The target is FtsZ-localized protein A from Caulobacter vibrioides.

Target sequence: MSVERTLHHFPLDPASRQVRLALGEKRLPFVEMQVRYWEMPPEFTSLNPSGMPPVLVETKHQRNLVICETRAILEHIEETETEPPLLGRDPAERAEARRLLQWFDRKFDNEVNGFLLHEKMEKRLLRMGAPDLAALRQGREALRMHLGYIESLLQTRDWLAGRRMSLADFAAAAHLSVIDYFGDVPWKDFQAAKTWYMKLKSRPCFRPILADRWPGLAPAAHYDDLDF

Starting nanobody, numbered sequentially rather than by an antibody scheme: EVQLVESGGGVVQPGRSLRLSCAASGFTLSSYYMHWVRQAPGKGLEWIGNIKPDGSTDYNPSLKSLVTISRDDSTNTLYLQMNSLRAEDTAIYYCARENRNRPKLWDRFDSWGKGTLVTVSS

Backbone model:
Amino acid sequence: MSVERTLHHFPLDPASRQVRLALGEKRLPFVEMQVRYWEMPPEFTSLNPSGMPPVLVETKHQRNLVICETRAILEHIEETETEPPLLGRDPAERAEARRLLQWFDRKFDNEVNGFLLHEKMEKRLLRMGAPDLAALRQGREALRMHLGYIESLLQTRDWLAGRRMSLADFAAAAHLSVIDYFGDVPWKDFQAAKTWYMKLKSRPCFRPILADRWPGLAPAAHYDDLDF
Amino acid sequence: EVQLVESGGGVVQPGRSLRLSCAASGFTLSSYYMHWVRQAPGKGLEWIGNIKPDGSTDYNPSLKSLVTISRDDSTNTLYLQMNSLRAEDTAIYYCARENRNRPKLWDRFDSWGKGTLVTVSS
């Protein structure tokens, strides 16, 4: 009997997008349950005490396995659905992929999303007023530093963690895709990063990401354009 | 050591005004973005507004004409003035300090008071 999967997620959430990309790349069907997590709904906070998406529910013969937290979900999927492999084969390759997962989920998220997504998305969702221009500048400056880092990795690698596409690429692309939704990625100044991103954007697993829309939060005009 | 204590809540008739206070200790109010947030019974958190270190304020657009946030730096006290109160303004009101290095959403507020209940009923 096959596993039934439900993903509690928010479409414009980088953490949620990482799991959607992994499930899509492995061609694993799942039901989407959109969560307005900023409202702290009791039914969701009882499912995950942190109150944050994503949360994966796997059901087999009416028994549920609930997996909270992005990294735990991604590792579980990799361990239970081995094809195609999205982590490295040996310990050193896996360490580098995991290092980059942590880089984007912590350092990028704090330095970039904590300013750009807070000011442009979270304030709108919470009705907290206009963006702070200084915070936007700080986030944009940090974004350029991170894009420079991505390009430095790509000087000697085909993919961020090495010679094969991995969860590290999906983490970086998931984070960048939400910022790109709002039009803040300076692609013209980072051509190597743009070329790398285009390879991910063109994959079938990315199509649902490009279709995401949220009422009152219109995407940038180029967002779903593969030849941007 | 950081503490925020709200006061001034209670039962009030519709159409009346009420001023809430938030006494801060362990830090200087004027060095931080300070916020008022409320939670109506059975509802999620709703941001009311803030006051920045430079004294400027921002408000939830739906509440902007009904509320005013101010502070008194000499007493390290934050205020929320609410006018023309309605039944839907019944809520627990919190003051909160923003930590701009915390990740996101309500977790950006690293210190909260325990709240003061405002009940608007006739």
């Amino acid at each position: 009997m096959s596993v039934e999967r439900t993903l509690h997620h928010f479409p414009l959430d980088p953490a949620s997008r990482q799991v959607r990309l992994a499930l899509g790349e492995k061609r694993l069907p799942f039901v989407e349950m959109q969560v307005r997590y900023w409202e702290m709904p009791p039914e969701f906070t009882s499912l995950n005490p942190s109150g944050m998406p994503p949360v994966l529910v796997e059901t087999k013969h009416q028994r549920n396995l609930v997996i909270c937290e992005t990294r735990a979900i991604l590792e579980h999927i990799e361990e239970t659905e081995t094809e195609p492999p999205l982590l490295g084969r040996d310990p050193a390759e896996r360490a580098e992929a995991r290092r980059l997962l942590q880089w984007f989920d912590r350092k990028f998220d704090n330095e970039v999303n904590g300013f750009l997504l807070h000011e442009k998305m979270e304030k709108r969702l919470l009705r907290m007023g206009a963006p702070d221009l200084a915070a936007l500048r700080q986030g944009r400056e940090a974004l350029r530093m991170h894009l420079g880092y991505i390009e430095s990795l790509l000087q000697t690698r085909d993919w961020l963690a090495g010679r094969r596409m991995s969860l590290a690429d999906f983490a970086a692309a998931a984070h960048l895709s939400v910022i790109d939704y709002f039009g803040d990625v300076p692609w013209k100044d980072f051509q190597a990063a743009k070329t790398w991103y285009m390879k991910l954007k063109s994959r079938p697993c990315f199509r649902p990401i490009l279709a995401d829309r949220w009422p009152g939060l219109a995407p940038a005009a180029h967002y779903d354009d593969l030849d941007f | 050591e950081v503490q925020l204590v709200e006061s001034g809540g209670g039962v009030v008739q519709p159409g009346r005004s009420l001023r809430l206070s938030c006494a801060a200790s362990g830090f200087t109010l004027s060095s931080y973005y300070m916020h008022w947030v409320r939670q109506a019974p059975g509802k999620g958190l709703e941001w009311i507004g803030n006051i920045k270190p430079d004294g400027s304020t921002d408000y939830n657009p739906s509440l902007k004409s009904l509320v005013t946030i101010s502070r008194d730096d000499s007493t390290n006290t934050l205020y929320l003035q609410m006018n023309s109160l309605r039944a839907e303004d019944t809520a627990i009101y919190y003051c909160a300090r923003e930590n701009r290095n915390r990740p996101k959403l309500w977790d950006r507020f690293d210190s909260w008071g325990k709240g003061t209940l405002v009940t608007v009923s006739s």

All structures and binding outcomes here are computed predictions, not laboratory measurements.

## Round 1: R100V and K104Y

Both replacements remove a positive charge from the binder's CDR3 loop. R100 forms salt bridges with target E119 and D132, and K104 with target D109.

The variant ranks lower than the starting design, which remains the incumbent. The model cannot place it reliably. Lost charge pairing with an acidic surface is a plausible cause, though neither replacement is tested alone.

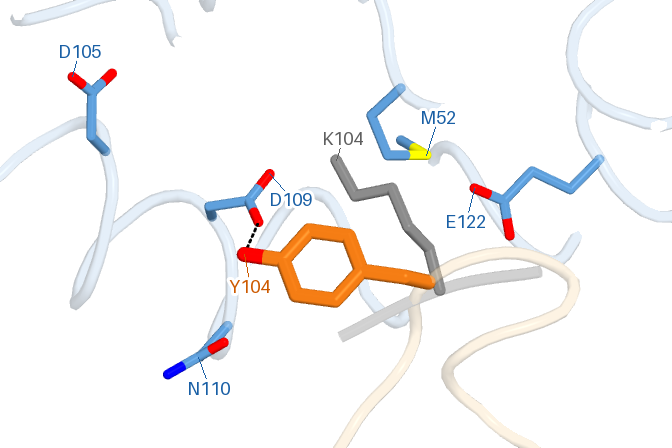
K104Y near target D109, N110 and E122, with the old side chain gray, the new one orange and target residues blue. Only one of the repeated predictions is pictured each time, with dashes for its possible hydrogen bonds; the description keeps to bonds found in a majority of the models.

## Round 2: Y33E, K104Y, L105I and D107A

In CDR1, Y33 hydrogen-bonds to target D132. In CDR3, K104 pairs with target D109, L105 rests against target Y37, W38, M52 and E122, and D107 has no stable partner.

The ranking is essentially unchanged, and the incumbent stays. Y104 meets target M52, I105 lies against target W38, E122 and L126, and E33 and A107 make no lasting contact. New packing may offset the lost polar bonds.

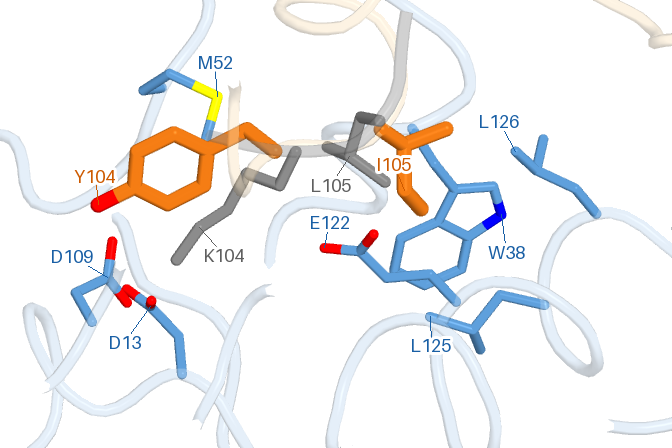
L105I and K104Y beside target W38, M52, D109, E122 and L126.

## Round 3: P103N and K104T

These replacements are neighbors in CDR3, where P103 has no consistent contact and K104 holds its salt bridge to target D109.

The pair is predicted to be tolerated, with no gain, and is not kept. N103 hydrogen-bonds to target D109 and N110, perhaps compensating for T104, which finds no steady partner.

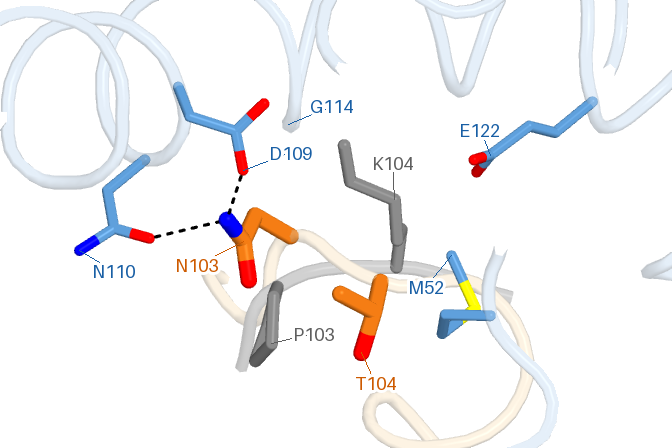
P103N and K104T near target D109, N110 and G114.

## Round 4: L105M and R108N

Binder L105 occupies the patch around target Y37 and W38, and its backbone bonds to target E122. Binder R108 lies against target H118 and hydrogen-bonds to the backbone of G114.

By the model, this variant is less likely to bind, and it is dropped. No dependable pose emerges. Asparagine may be too short to reach the arginine's partners, but the flexible methionine could also contribute.

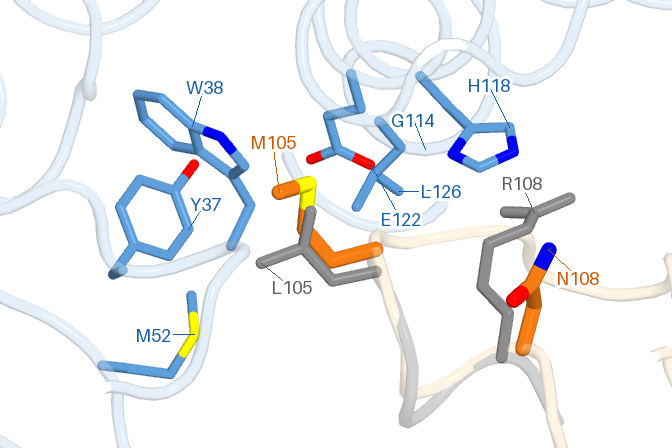
L105M and R108N with target Y37, W38, G114, H118 and E122.

## Round 5: K104R and L105V

The lysine paired with target D109 becomes arginine, while the leucine against target Y37, W38, M52 and E122 shrinks to valine.

The predicted effect is positive, making this the new incumbent. R104 forms salt bridges with target D109 and E122 and hydrogen-bonds to Y37. V105 keeps the leucine's contacts except target M52. Binder R102 also gains packing against target F115, and binder R108 a hydrogen bond to target H118. Arginine's broad charged group probably links partners that lysine cannot, although valine may share the credit.

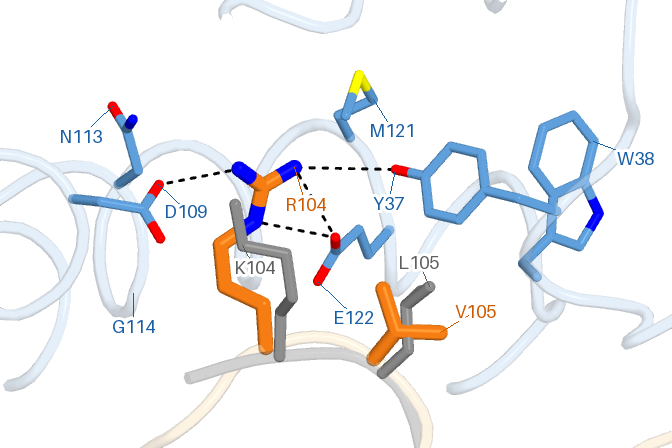
K104R and L105V among target Y37, W38, D109 and E122.

## Round 6: R102K and D107E

Both CDR3 replacements preserve charge. R102 lies along target N110, G114 and F115, whereas D107 does not engage the target consistently.

The variant performs about as well in silico as the incumbent, which is retained. Neither new side chain holds a contact, suggesting that the packing of R102 is dispensable here.

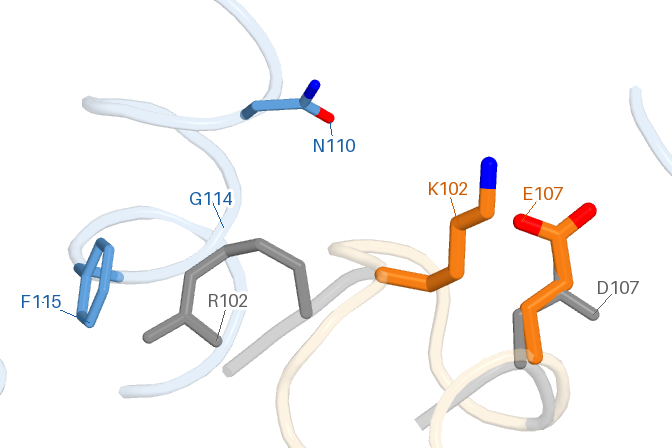
R102K and D107E, shown with target N110, G114 and F115.

## Round 7: R102K and R104Y

Binder R102, against target N110, G114 and F115, again becomes lysine. This time tyrosine also replaces R104, which bridges target D109 and E122.

This design outperforms the incumbent in silico and takes its place. Y104 settles against target Y37 and M52 and hydrogen-bonds to the Y37 backbone, while K102 bonds to target N110. Binder N101 gains contacts with target F115 and the N110 backbone, though binder V105 leaves target Y37 and W38.

Aromatic packing may suit this site better than charge pairing. Context seems to matter, since tyrosine at 104 brings no gain alongside the other replacements of rounds 1 and 2.

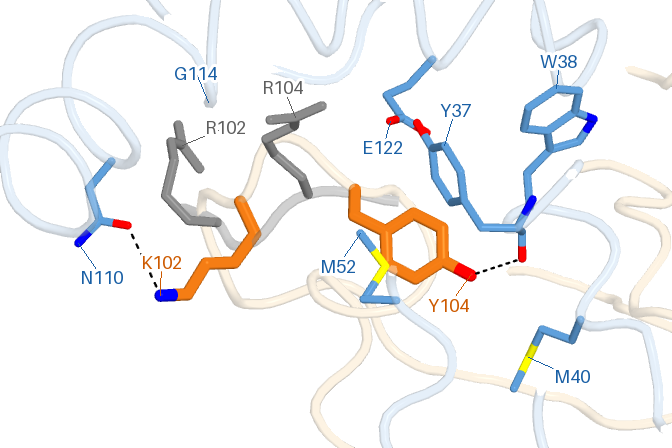
R104Y and R102K near target Y37, M52, N110 and E122.

## Round 8: S31D, D58N, V105I and F109L

Binder V105 touches target H118, L126 and M128. The binder's S31 in CDR1, D58 in CDR2 and F109 in CDR3 have no stable contacts.

The combination is predicted to be advantageous, and all four replacements carry forward. I105 fits against target E122, L126 and M128, with a backbone hydrogen bond to E122. N58 only grazes target M128 and G129, and D31 and L109 remain unengaged. Binder Y104 trades its bond to target Y37 for one to D13 and adds packing against target M121 and E122. Isoleucine's extra carbon may seat the loop better, but its contribution is not isolated.

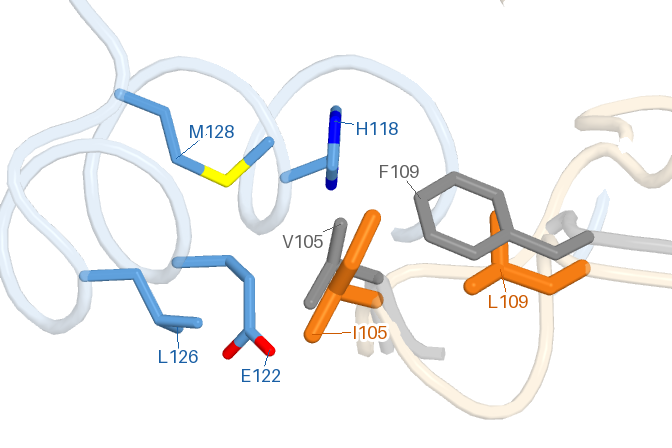
V105I and F109L, shown with target H118, E122, L126 and M128.

## Round 9: P103L and Y104K

Binder P103 now rests on target D109 and N113, with its backbone bonded to target H118. Binder Y104 bonds to target D13 and sits among target Y37, M52, M121 and E122.

The variant ranks far lower and is discarded. Its placement is uncertain, so no new contacts can be described. Losing both proline's rigidity and the aromatic ring may unsettle the loop.

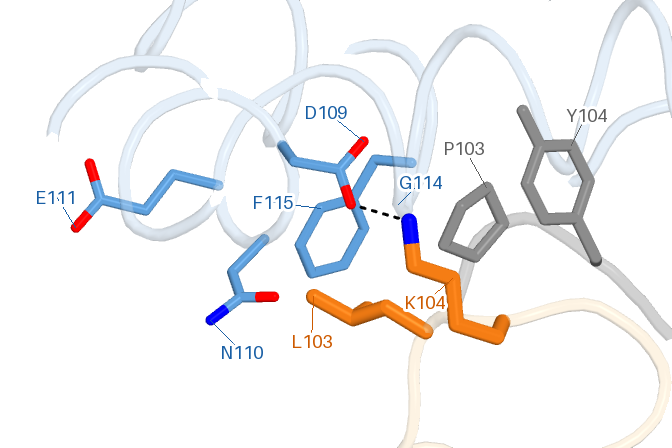
P103L and Y104K, with the old binder overlaid on the new pose, near target D109, N110 and F115.

## Round 10: P103W and I105W

Tryptophan replaces both P103, which touches target D109 and N113, and I105, which touches target E122, L126 and M128.

The predicted effect is strongly negative, so the incumbent stands. W103 spreads along the target helix from D109 to M121, and W105 reaches target W38. However, binder N101 loses its hold on target N110, G114 and F115. The bulky rings may make their own contacts at the expense of the rest of the loop's fit.

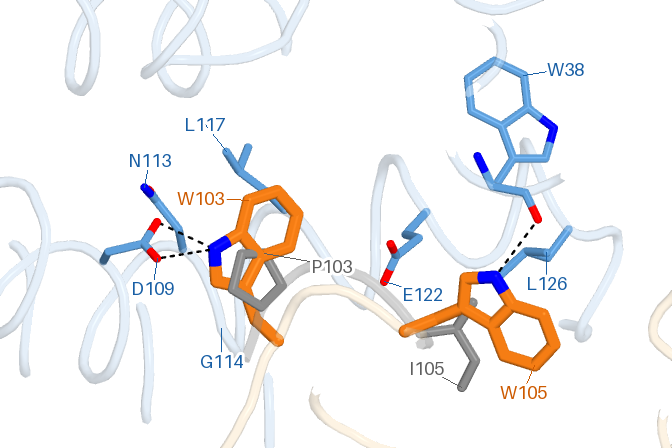
P103W and I105W among target W38, D109, N113, L117 and L126.

## Round 11: K102R and Y104R

Arginine returns at both positions, replacing the lysine bonded to target N110 and the tyrosine lodged against target Y37, M52, M121 and E122.

The model finds this variant much less likely to bind, and it is not adopted. R104 forms salt bridges with target D13 and D109, but R102 merely brushes target N110, and binder N101 again loses its contacts. In agreement with round 7, salt bridges seem a poor substitute for the ring's packing and the loop arrangement that accompanies it.

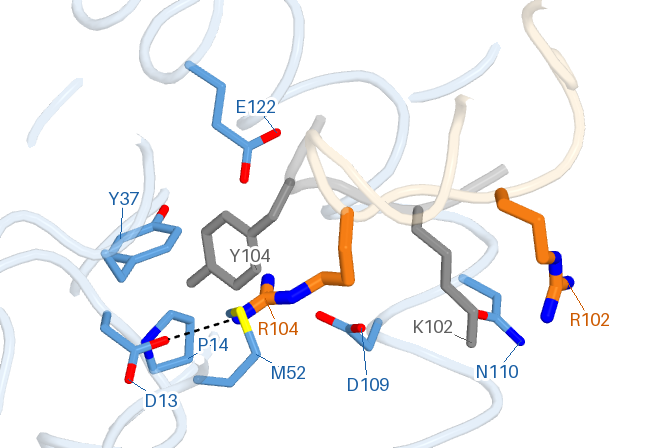
Y104R and K102R near target D13, Y37, M52, D109 and N110.

## Round 12: N58M and Y104I

Binder N58 lies at the fringe of target M128 and G129. Binder Y104 combines ring packing around target Y37 and M52 with a hydrogen bond to target D13.

These replacements are predicted to be severely damaging and are left behind. Without a reliable pose, the explanation is tentative: isoleucine is hydrophobic but lacks tyrosine's reach and hydroxyl. An effect of M58 cannot be excluded.

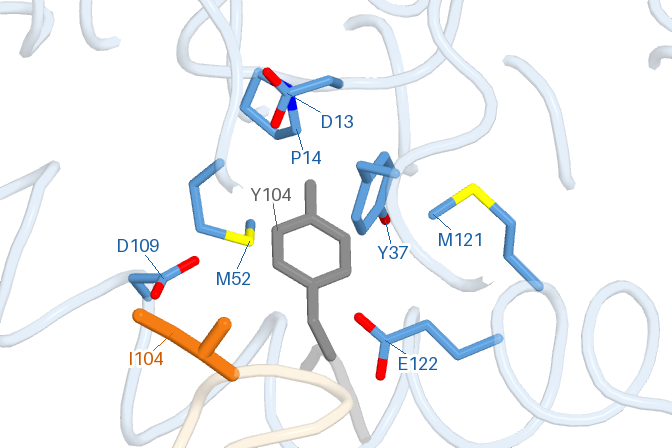
Y104I beside target D13, Y37, M52, M121 and E122.

## Round 13: K102T and R108T

Threonine replaces two long, basic CDR3 residues. K102 bonds to target N110, and R108 to target H118 and the G114 backbone.

The variant underperforms by a wide margin in silico, leaving the incumbent in place. The model settles on no clear binding arrangement. Since position 102 loses its contacts harmlessly in round 6, and R108 is also replaced in the unfavorable round 4, losing R108 is the likelier cause.

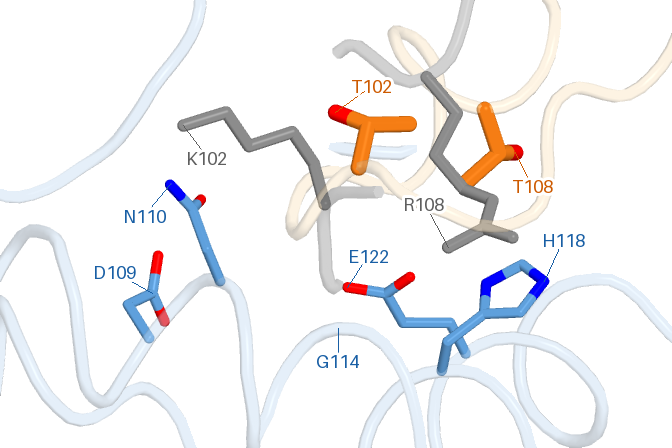
R108T and K102T with target N110, G114 and H118.

## Round 14: Y33D, K102R, Y104R and I105V

Binder Y33 only skims target D132, and K102 bonds to target N110. Binder Y104 fills the site around target Y37 and M52, while I105 meets target E122, L126 and M128.

This combination ranks far below the incumbent and is set aside. R102 pairs with target E119, R104 with target D13, and V105 reaches target Y37 and W38, while D33 has no stable partner. Binder N101 loses its contacts, as in round 11, which suggests that the arginine pair again alters how the loop sits.

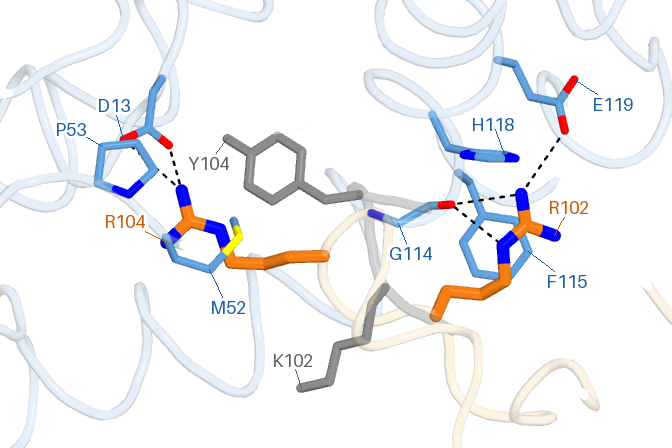
Y104R and K102R near target D13, M52, F115 and E119.

## What this target wants from a binder

The best design comes from round 8. It carries S31D, D58N, R102K, K104Y, L105I and F109L, ranks far higher than the start, and has a confidently predicted interface.

Final sequence: EVQLVESGGGVVQPGRSLRLSCAASGFTLSDYYMHWVRQAPGKGLEWIGNIKPDGSTNYNPSLKSLVTISRDDSTNTLYLQMNSLRAEDTAIYYCARENRNKPYIWDRLDSWGKGTLVTVSS

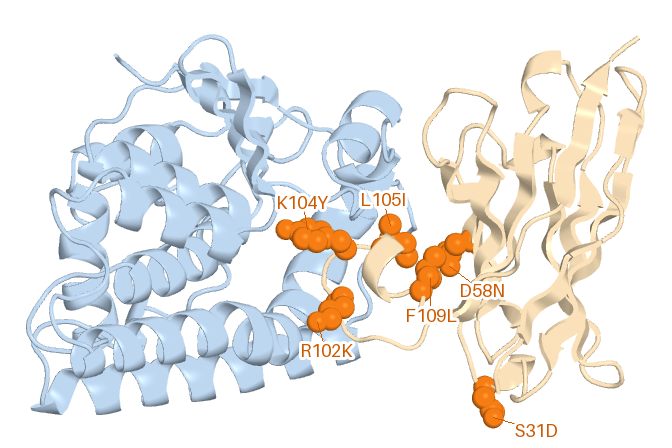
The final complex, with the target pale blue, the binder pale orange and side chains that differ from the start as orange spheres.

The predictions favor an interface carried by CDR3. At binder position 104 they favor tyrosine, whose ring packs among target Y37, M52, M121 and E122 while it hydrogen-bonds to target D13. At 105 they favor a modest, branched hydrophobic residue, such as isoleucine against target L126 and M128.

Along the target's helical surface from D109 to H118, the preferred design places hydrogen-bonding N101 and K102, a compact P103, and a long R108. Binder W106 covers target W38 and M40, and framework residues L45, W47 and P61 support the edges, though none of these four is varied.

The predictions argue against tryptophans at 103 and 105 together, arginines at 102 and 104 together, and combinations that remove Y104 or shorten R108. Extra salt bridges or packing do not rescue the variants that lose the contacts of N101. Because every round combines replacements, these preferences are best read as a set.